Researcher: A small patch of helix and loop poses a chemical problem: any polar group a binder buries needs a new partner in place of water, and any greasy one needs a close fit. Our target is a Ner winged helix-turn-helix DNA-binding domain-containing protein from Cardiobacterium, possibly just one domain of it.

The target sequence is: MNGQQISQALNQKELNFSLVAQACGTSASHIRNVAYRLVTSAPVANKIARALGRPFDEVFPDYATKRNAKAARAKRVKQLAKIVND

The starting nanobody, numbered sequentially along its chain, is: QVQLVESGGGLVQAGGSLRLSCAASGRTDRILAVGWFRQAPGKERDIVAAINRSTGRTYYADSVKGRFTISRDNAKNTVYLQMNSLKPEDTAVYYCNAEYRYEYTDGYGESWGQGTQVTVSS

Folding the sequences together gives this model.
């Protein structure tokens, strides 16, 4: 979902970035900037998805891409370690 | 901990251009992102464009893509909004917003400027 879709979906539940921010103990600006992908925060992104009542990977599919890239790097390092230490 | 001052608003003919400036002061080293928002009479305040201070990553609302450009000058602690091909629908009060990290506690704050009027006549 993009930031406008997230905002509209919150509004349909009578929520907004300001109310989510109050519940999370942070600024509305921070919630909004995470939703619009200006700032990356997995904890805040998870709270936004929970406020929407939707699966995290549905709301923030781009976070799975970053996790997969990190896992692929770790796998390459592990494979290389076998070669050089074998 | 961050104060913002907008400038550059005014009256302009449709098709014209304006450049808005948002000058930041205080703990500007803690700013994470700066955005431009606008509010037309009877409407909610909407995001127009935003920029990440450190990476330069930008966002533009669909209604302004190709016409508006956000940029930064970190040495001057200033963010600009270049508005080209202005339309009557762009008439609004434009606000600058900064998200910043608190200095001595965990958490994030935001600051708003007072706003600058942009009026586009047909």
């Amino acid at each position: 979902m993009n930031g406008q879709q997230i905002s509209q979906a919150l509004n349909q539940k009578e929520l907004n970035f300001s109310l989510v921010a109050q519940a999370c103990g942070t600024s509305a600006s921070h919630i909004r900037n995470v939703a619009y992908r200006l700032v990356t925060s997995a904890p805040v992104a998870n709270k936004i998805a929970r406020a929407l009542g939707r699966p995290f990977d549905e709301v923030f599919p781009d976070y799975a891409t970053k996790r997969n890239a990190k896992a692929a790097r770790a796998k390459r390092v592990k494979q290389l370690a076998k070669i050089v230490n074998d | 901990q961050v104060q913002l001052v907008e400038s550059g608003g005014g009256l302009v003919q449709a098709g014209g251009s304006l450049r808005l400036s948002c000058a930041a002061s205080g703990r500007t080293d803690r700013i994470l992102a700066v955005g431009w928002f606008r509010q037309a009479p009877g409407k909610e305040r909407d995001i127009v464009a935003a920029i990440n201070r450190s990476t330069g990553r930008t966002y533009y609302a669909d209604s302004v893509k190709g016409r508006f450009t956000i940029s930064r000058d970190n040495a001057k602690n200033t963010v600009y909004l270049q508005m080209n091909s202005l339309k009557p629908e762009d008439t609004a009060v434009y606000y600058c917003n900064a998200e910043y990290r608190y200095e001595y506690t965990d958490g994030y704050g935001e600051s708003w400027g007072q706003g600058t009027q942009v009026t586009v006549s047909s």

Modeller: Every structure and outcome here comes from prediction, and nothing is measured. The starting nanobody has no reliable placement on the target.

Researcher: What does Asn52Thr/Tyr108Arg do, in the binder's CDR2 and CDR3 loops?

Modeller: It scores below the start, which remains the running best. Neither design docks convincingly, so contacts cannot explain the drop or separate the swaps.

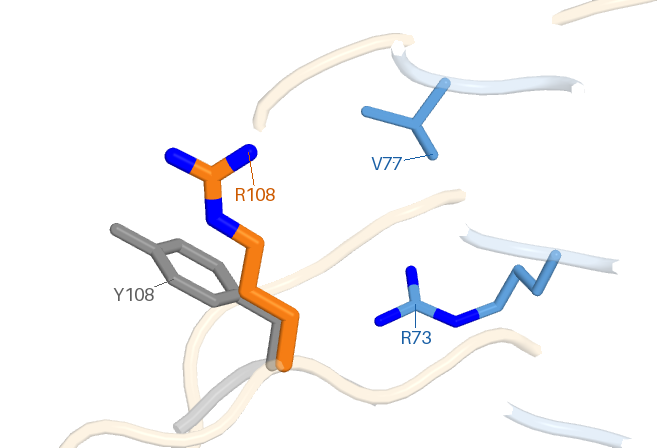
Tyr108Arg with target Arg73 and Val77, the old binder laid onto the new pose; close-ups show old side chains gray, new ones orange and target residues blue. In every panel, a dashed line is a polar contact in that particular model; a bond that most other predictions lack is treated as absent in the text.

Researcher: And Gly109Trp, in CDR3?

Modeller: That is predicted to be damaging. A flexible glycine becomes a bulky ring, but the placement is still too uncertain to show why that hurts.

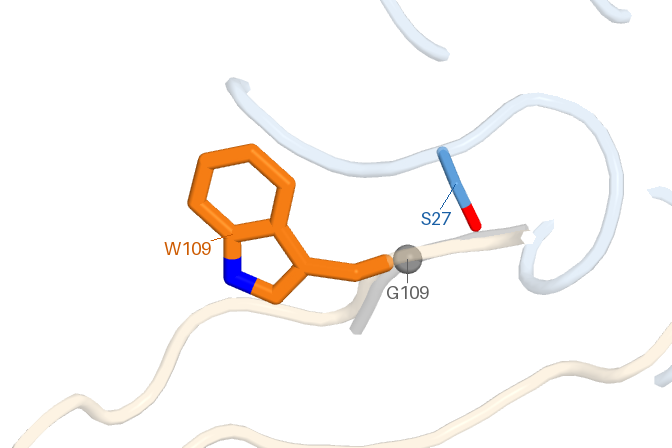
Gly109Trp with target Ser27.

Researcher: What about Arg57Gln, in CDR2?

Modeller: It scores level with the start and is not kept. With neither version settled on the target, removing the charge tells us little.

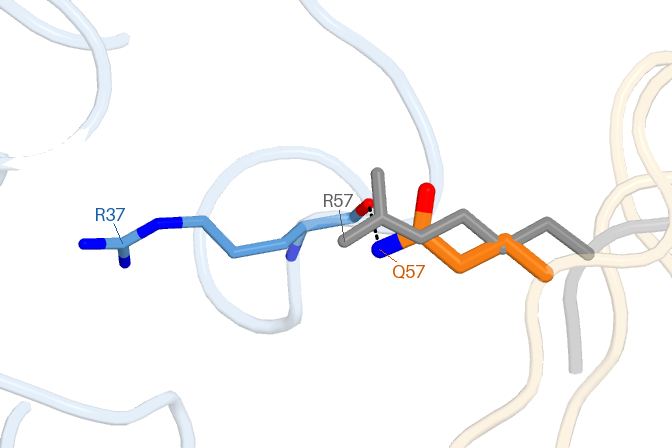
Arg57Gln with target Arg37.

Researcher: How does Thr55Asp/Tyr108Ser fare, in CDR2 and CDR3?

Modeller: It scores above the start and becomes the running best. A credible pose appears, with binder Ser108 hydrogen-bonding to target Ser27 and resting against target His30, while binder Asp55 makes no consistent contact. A small hydroxyl may suit this polar spot, though the gain belongs to the pair.

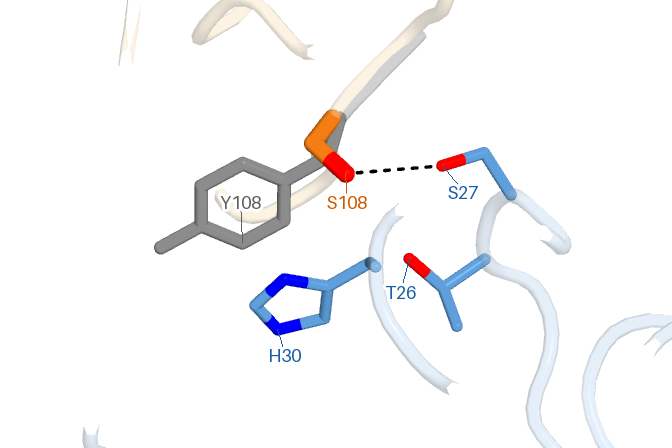
Tyr108Ser with target Thr26, Ser27 and His30.

Researcher: What happens with Glu99Val, in CDR3?

Modeller: It scores far below the running best. Binder Glu99 lies against target Ser29 and His30 and hydrogen-bonds to His30 and Asn33, all helical residues. Valine is shorter and cannot make those side-chain bonds, which may be why the pose becomes unreliable.

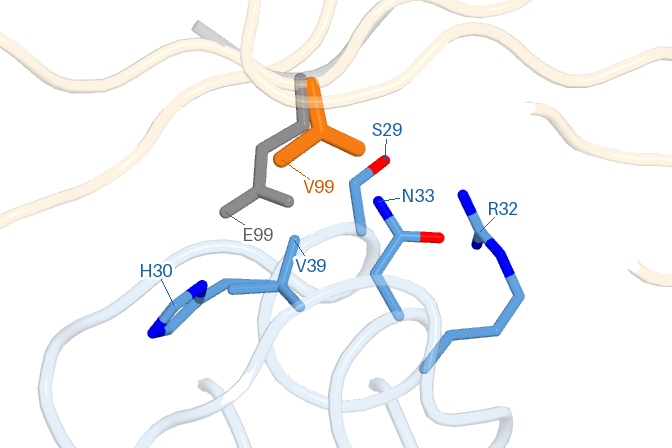
Glu99Val laid onto the earlier pose, with target Ser29, His30, Arg32, Asn33 and Val39.

Researcher: And Ile51Met, in CDR2?

Modeller: The swap is predicted to be tolerated, without displacing the running best. Both side chains only graze target Leu38. Binder Arg57 loses hydrogen bonds to target Thr40 and the Leu38 backbone, at no evident cost.

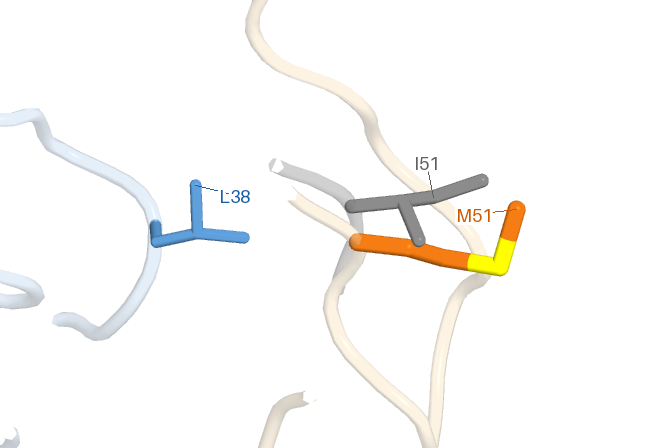
Ile51Met with target Leu38.

Researcher: What about Ile51Thr?

Modeller: This is predicted to be advantageous and is carried forward. Threonine is smaller and more polar, yet it skims target Leu38 just as isoleucine does, and binder Arg57 loses its bond to that residue's backbone. The contacts do not explain the gain.

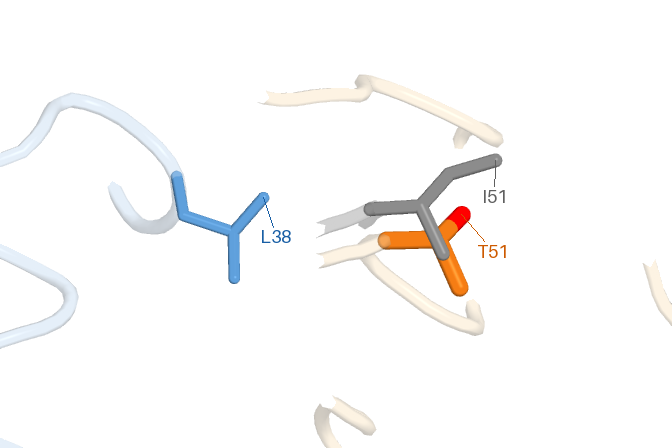
Ile51Thr with target Leu38.

Researcher: How does Arg57Gln fare on this background?

Modeller: It is predicted to be severely damaging. Binder Arg57 hydrogen-bonds to Thr40 and the Arg37 backbone in a target loop, and with glutamine no dependable pose remains. Arginine's reach and multiple donors probably matter now that there is an interface to lose, unlike in the starting design.

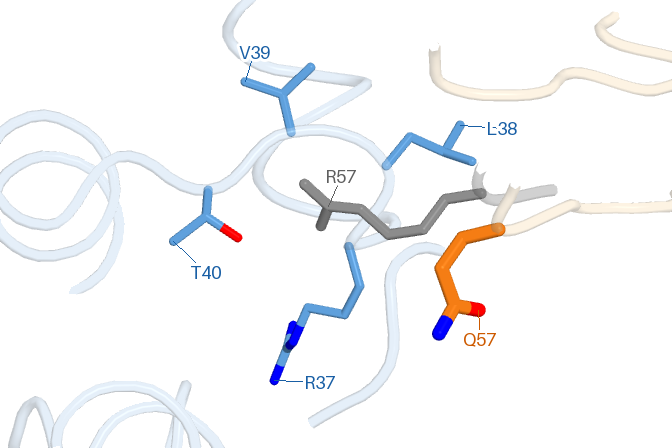
Arg57Gln with target Arg37, Leu38, Val39 and Thr40.

Researcher: What comes of Asn52Leu/Gly107Asn, in CDR2 and CDR3?

Modeller: The pair scores far below the running best, and the placement turns uncertain. Binder Asn52 sits against target Leu38 and hydrogen-bonds to its backbone, a bond leucine's side chain cannot make. Binder Gly107 has no steady contact, but replacing it could restrict its loop, so either swap may be responsible.

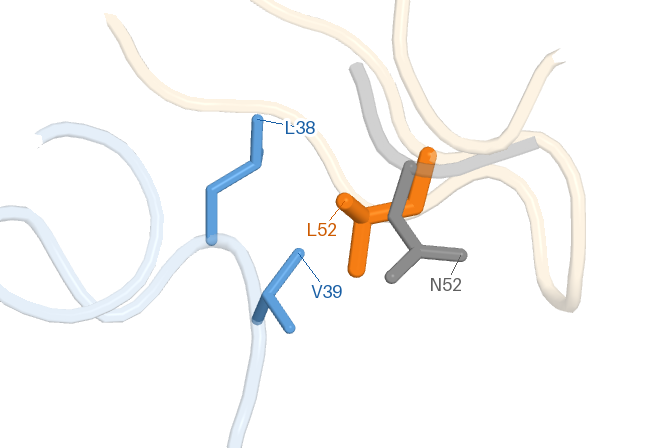
Asn52Leu laid onto the earlier pose, with target Leu38 and Val39.

Researcher: And Arg57Gln/Gly109Phe?

Modeller: Together they are predicted to be heavily damaging, leaving no trustworthy pose. Binder Gly109 only brushes target Ser27, whereas Arg57 bonds to target Arg37 and Thr40. Arg57Gln alone causes a similar collapse, so phenylalanine's effect cannot be read.

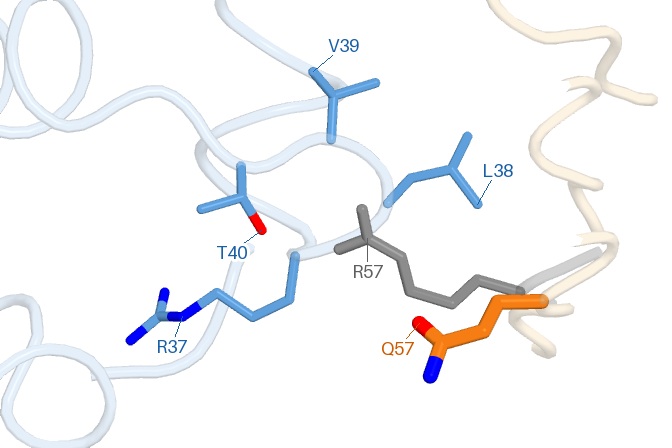
Arg57Gln laid onto the earlier pose, with target Arg37, Leu38, Val39 and Thr40.

Researcher: What does Gly109Leu do by itself?

Modeller: It scores about even with the running best and is not adopted. Leucine, like glycine, hardly meets target Ser27, although neighbouring binder Ser108 regains contact with target His30. There seems to be room here, but little to grip.

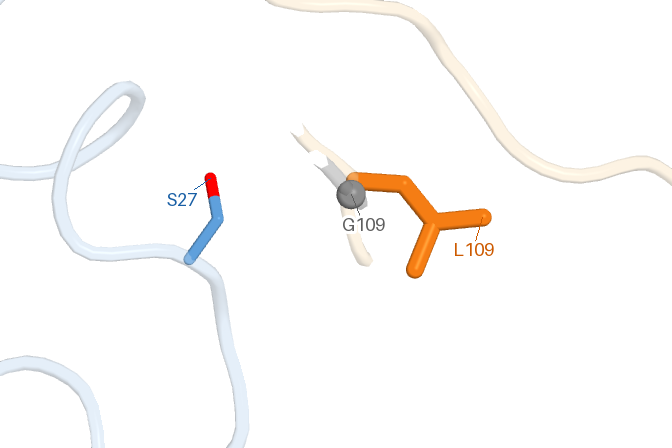
Gly109Leu with target Ser27.

Researcher: How about Arg57Gly/Thr58Leu, both in CDR2?

Modeller: This round scores far below the running best, with no settled pose. Glycine removes the side chain that reaches target Arg37 and Thr40, while binder Thr58 only grazes target Leu38. Losing arginine is the likelier cause, though the pair cannot establish that.

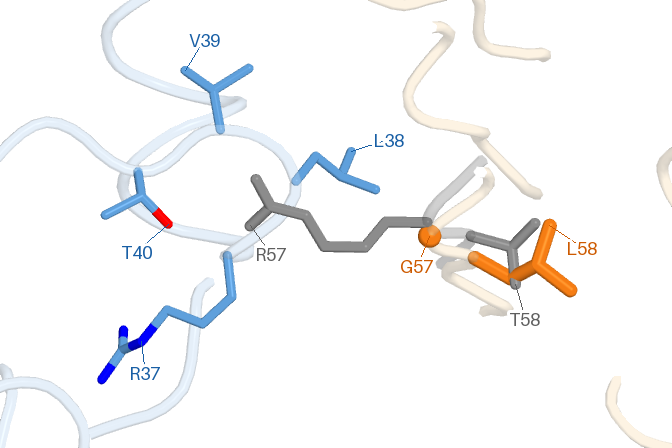
Arg57Gly/Thr58Leu with target Arg37, Leu38, Val39 and Thr40.

Researcher: What happens with Ala33Val, in CDR1?

Modeller: It scores far above the running best and takes its place. Binder Ala33 scarcely reaches target Asn33 and Leu38, but valine fits against both, and binder Arg57 gains contact with target Val39. The two extra methyl groups probably fill a gap between the target's helix and loop.

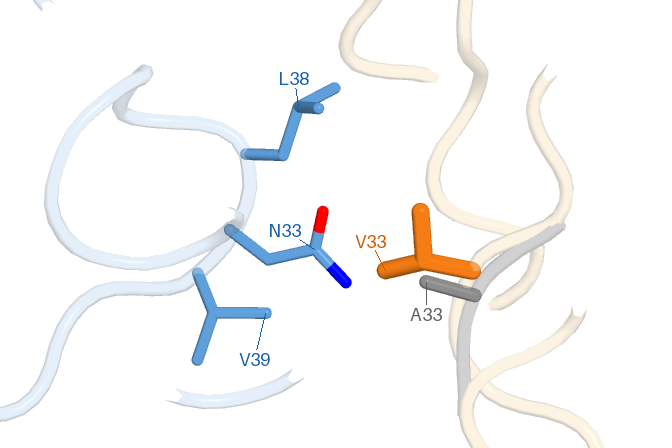
Ala33Val with target Asn33, Leu38 and Val39.

Researcher: And Glu99Leu?

Modeller: That is predicted to be severely damaging, and the pose is no longer credible. Leucine is closer to glutamate in size than valine is, yet it also cannot hydrogen-bond to target His30 and Asn33. Bulk apparently cannot substitute for the carboxylate.

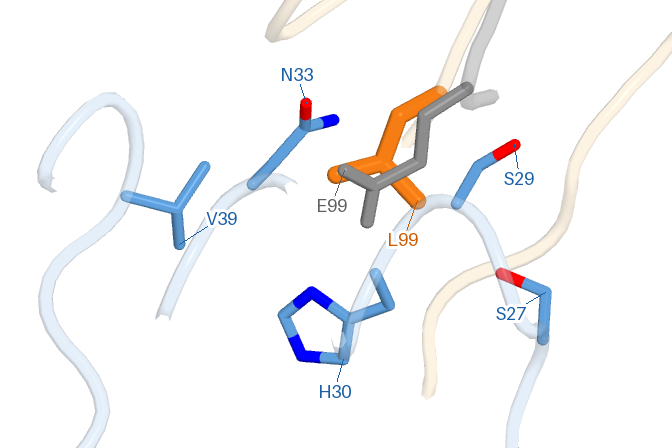
Glu99Leu with target Ser27, Ser29, His30, Asn33 and Val39.

Researcher: What about Ala50Gly/Tyr59Phe, in CDR2?

Modeller: The pair is predicted to be tolerated, and the running best stays. Glycine loosens the contact that binder Ala50 makes with target Leu38, while phenylalanine covers target Tyr36 and Leu38 as tyrosine does. The ring seems to matter more than its hydroxyl, although the swaps could offset each other.

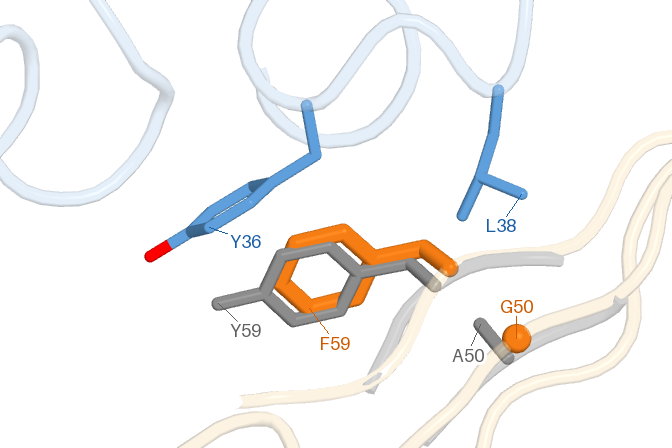
Ala50Gly/Tyr59Phe with target Tyr36 and Leu38.

Researcher: How does Glu99Asp fare?

Modeller: It scores below the running best. Aspartate hydrogen-bonds to target Ser29 and Asn33 but loses His30. Binder Glu110 gains a salt bridge to target Arg32 while leaving Ser27, and the bonds from binder Asn97 to target Ser29 and binder Ser108 to target Thr26 disappear. The acid seems to preserve the pose, but being one carbon shorter may disturb the network.

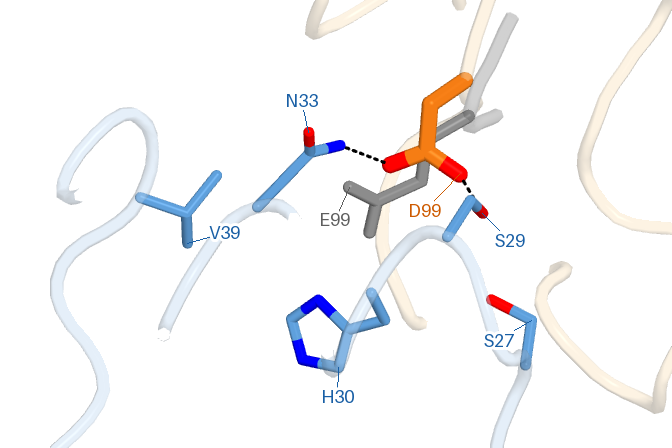
Glu99Asp with target Ser27, Ser29, His30, Asn33 and Val39.

Researcher: And Asn52Met/Ser108His?

Modeller: The predicted damage is large. Methionine merely brushes target Leu38, losing asparagine's backbone bond. Histidine leans on target His30 in place of serine's bonds to target Thr26 and Ser27. Binder Arg57 also lets go of target Val39 and Thr40. Both loops lose hydrogen bonds, so neither swap can be singled out.

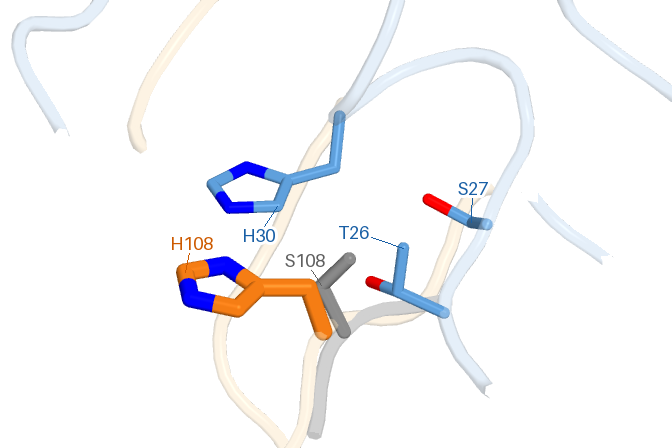
Ser108His with target Thr26, Ser27 and His30.

Researcher: What does Thr58Leu do alone?

Modeller: It scores much the same as the running best and is not kept. Either residue only skims target Leu38. Although the background has changed, this supports losing binder Arg57 as the trouble in Arg57Gly/Thr58Leu.

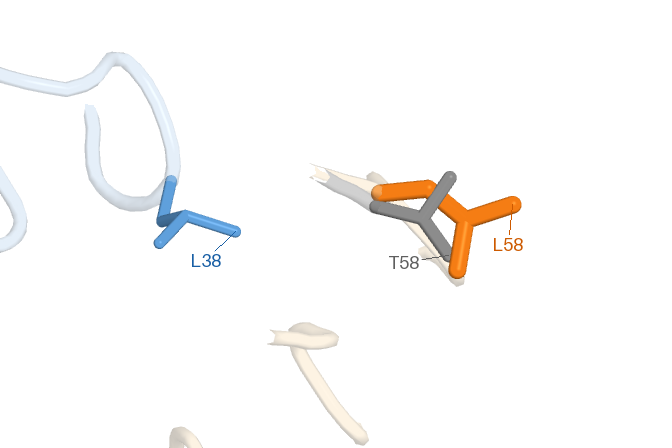
Thr58Leu with target Leu38.

Researcher: What about Ser108Leu?

Modeller: It is predicted to be damaging. Leucine rests on target His30 but gives up the bonds to target Thr26 and Ser27. Binder Glu99 loses its bond to target Asn33 and gains ones to Ser29 and the His30 backbone. Binder Asn97 loses its bond to target Ser29, and binder Glu110 trades contact with target Ser27 for a salt bridge to Arg32. The new contacts apparently do not compensate for the network around serine.

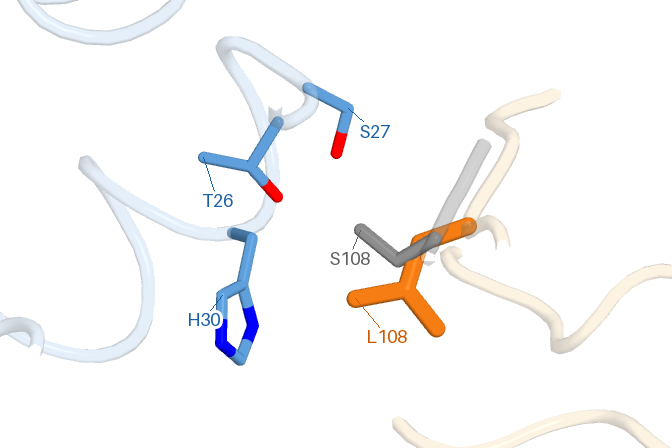
Ser108Leu with target Thr26, Ser27 and His30.

Researcher: Which design comes out best overall?

Modeller: The one carrying Ala33Val/Ile51Thr/Thr55Asp/Tyr108Ser, which scores far above the start and has a confidently predicted interface.

Its sequence is: QVQLVESGGGLVQAGGSLRLSCAASGRTDRILVVGWFRQAPGKERDIVAATNRSDGRTYYADSVKGRFTISRDNAKNTVYLQMNSLKPEDTAVYYCNAEYRYEYTDGSGESWGQGTQVTVSS

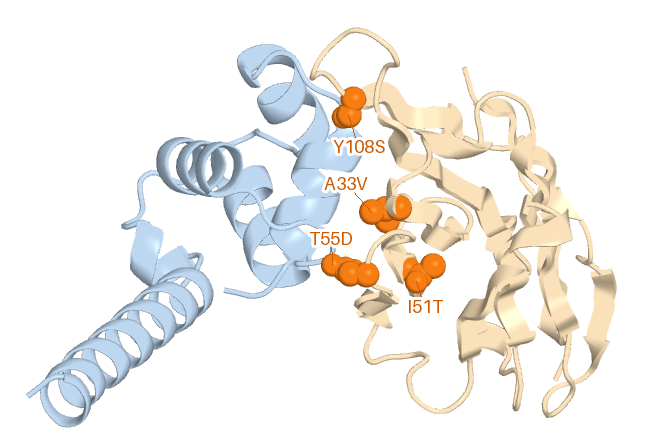
The final complex, with the target pale blue, the binder pale orange and side chains that differ from the start as orange spheres.

Researcher: So what does this target want from a binder?

Modeller: The predictions favor a snug nonpolar centre flanked by hydrogen bonds. Binder Val33 supplies a compact branched side chain against target Asn33 and Leu38. Binder Ala50 and an aromatic ring at 59 also cover Leu38, with the ring reaching target Tyr36. Binder Leu32, and framework Phe37 and Ile47, meet target Val39, Arg32 and Tyr36 respectively, though no round tests them.

On one flank, the predictions favor a long donor, binder Arg57, for target Thr40 and the Arg37 backbone. They probably also favor binder Asn52 for the Leu38 backbone, though it changes only in pairs. On the other, they favor a full-length acid, binder Glu99, for target His30 and Asn33, and a small hydroxyl, binder Ser108, for target Thr26 and Ser27. Binder Asn97 and Glu110, both untested, add bonds to target Ser29. Threonine is preferred at binder 51 for unclear reasons, while 58 and 109 accept leucine without gain.

The changes to avoid are shortening binder Arg57 or Glu99 and trading the hydrogen-bonding side chains for greasy ones, even where a new contact appears in exchange.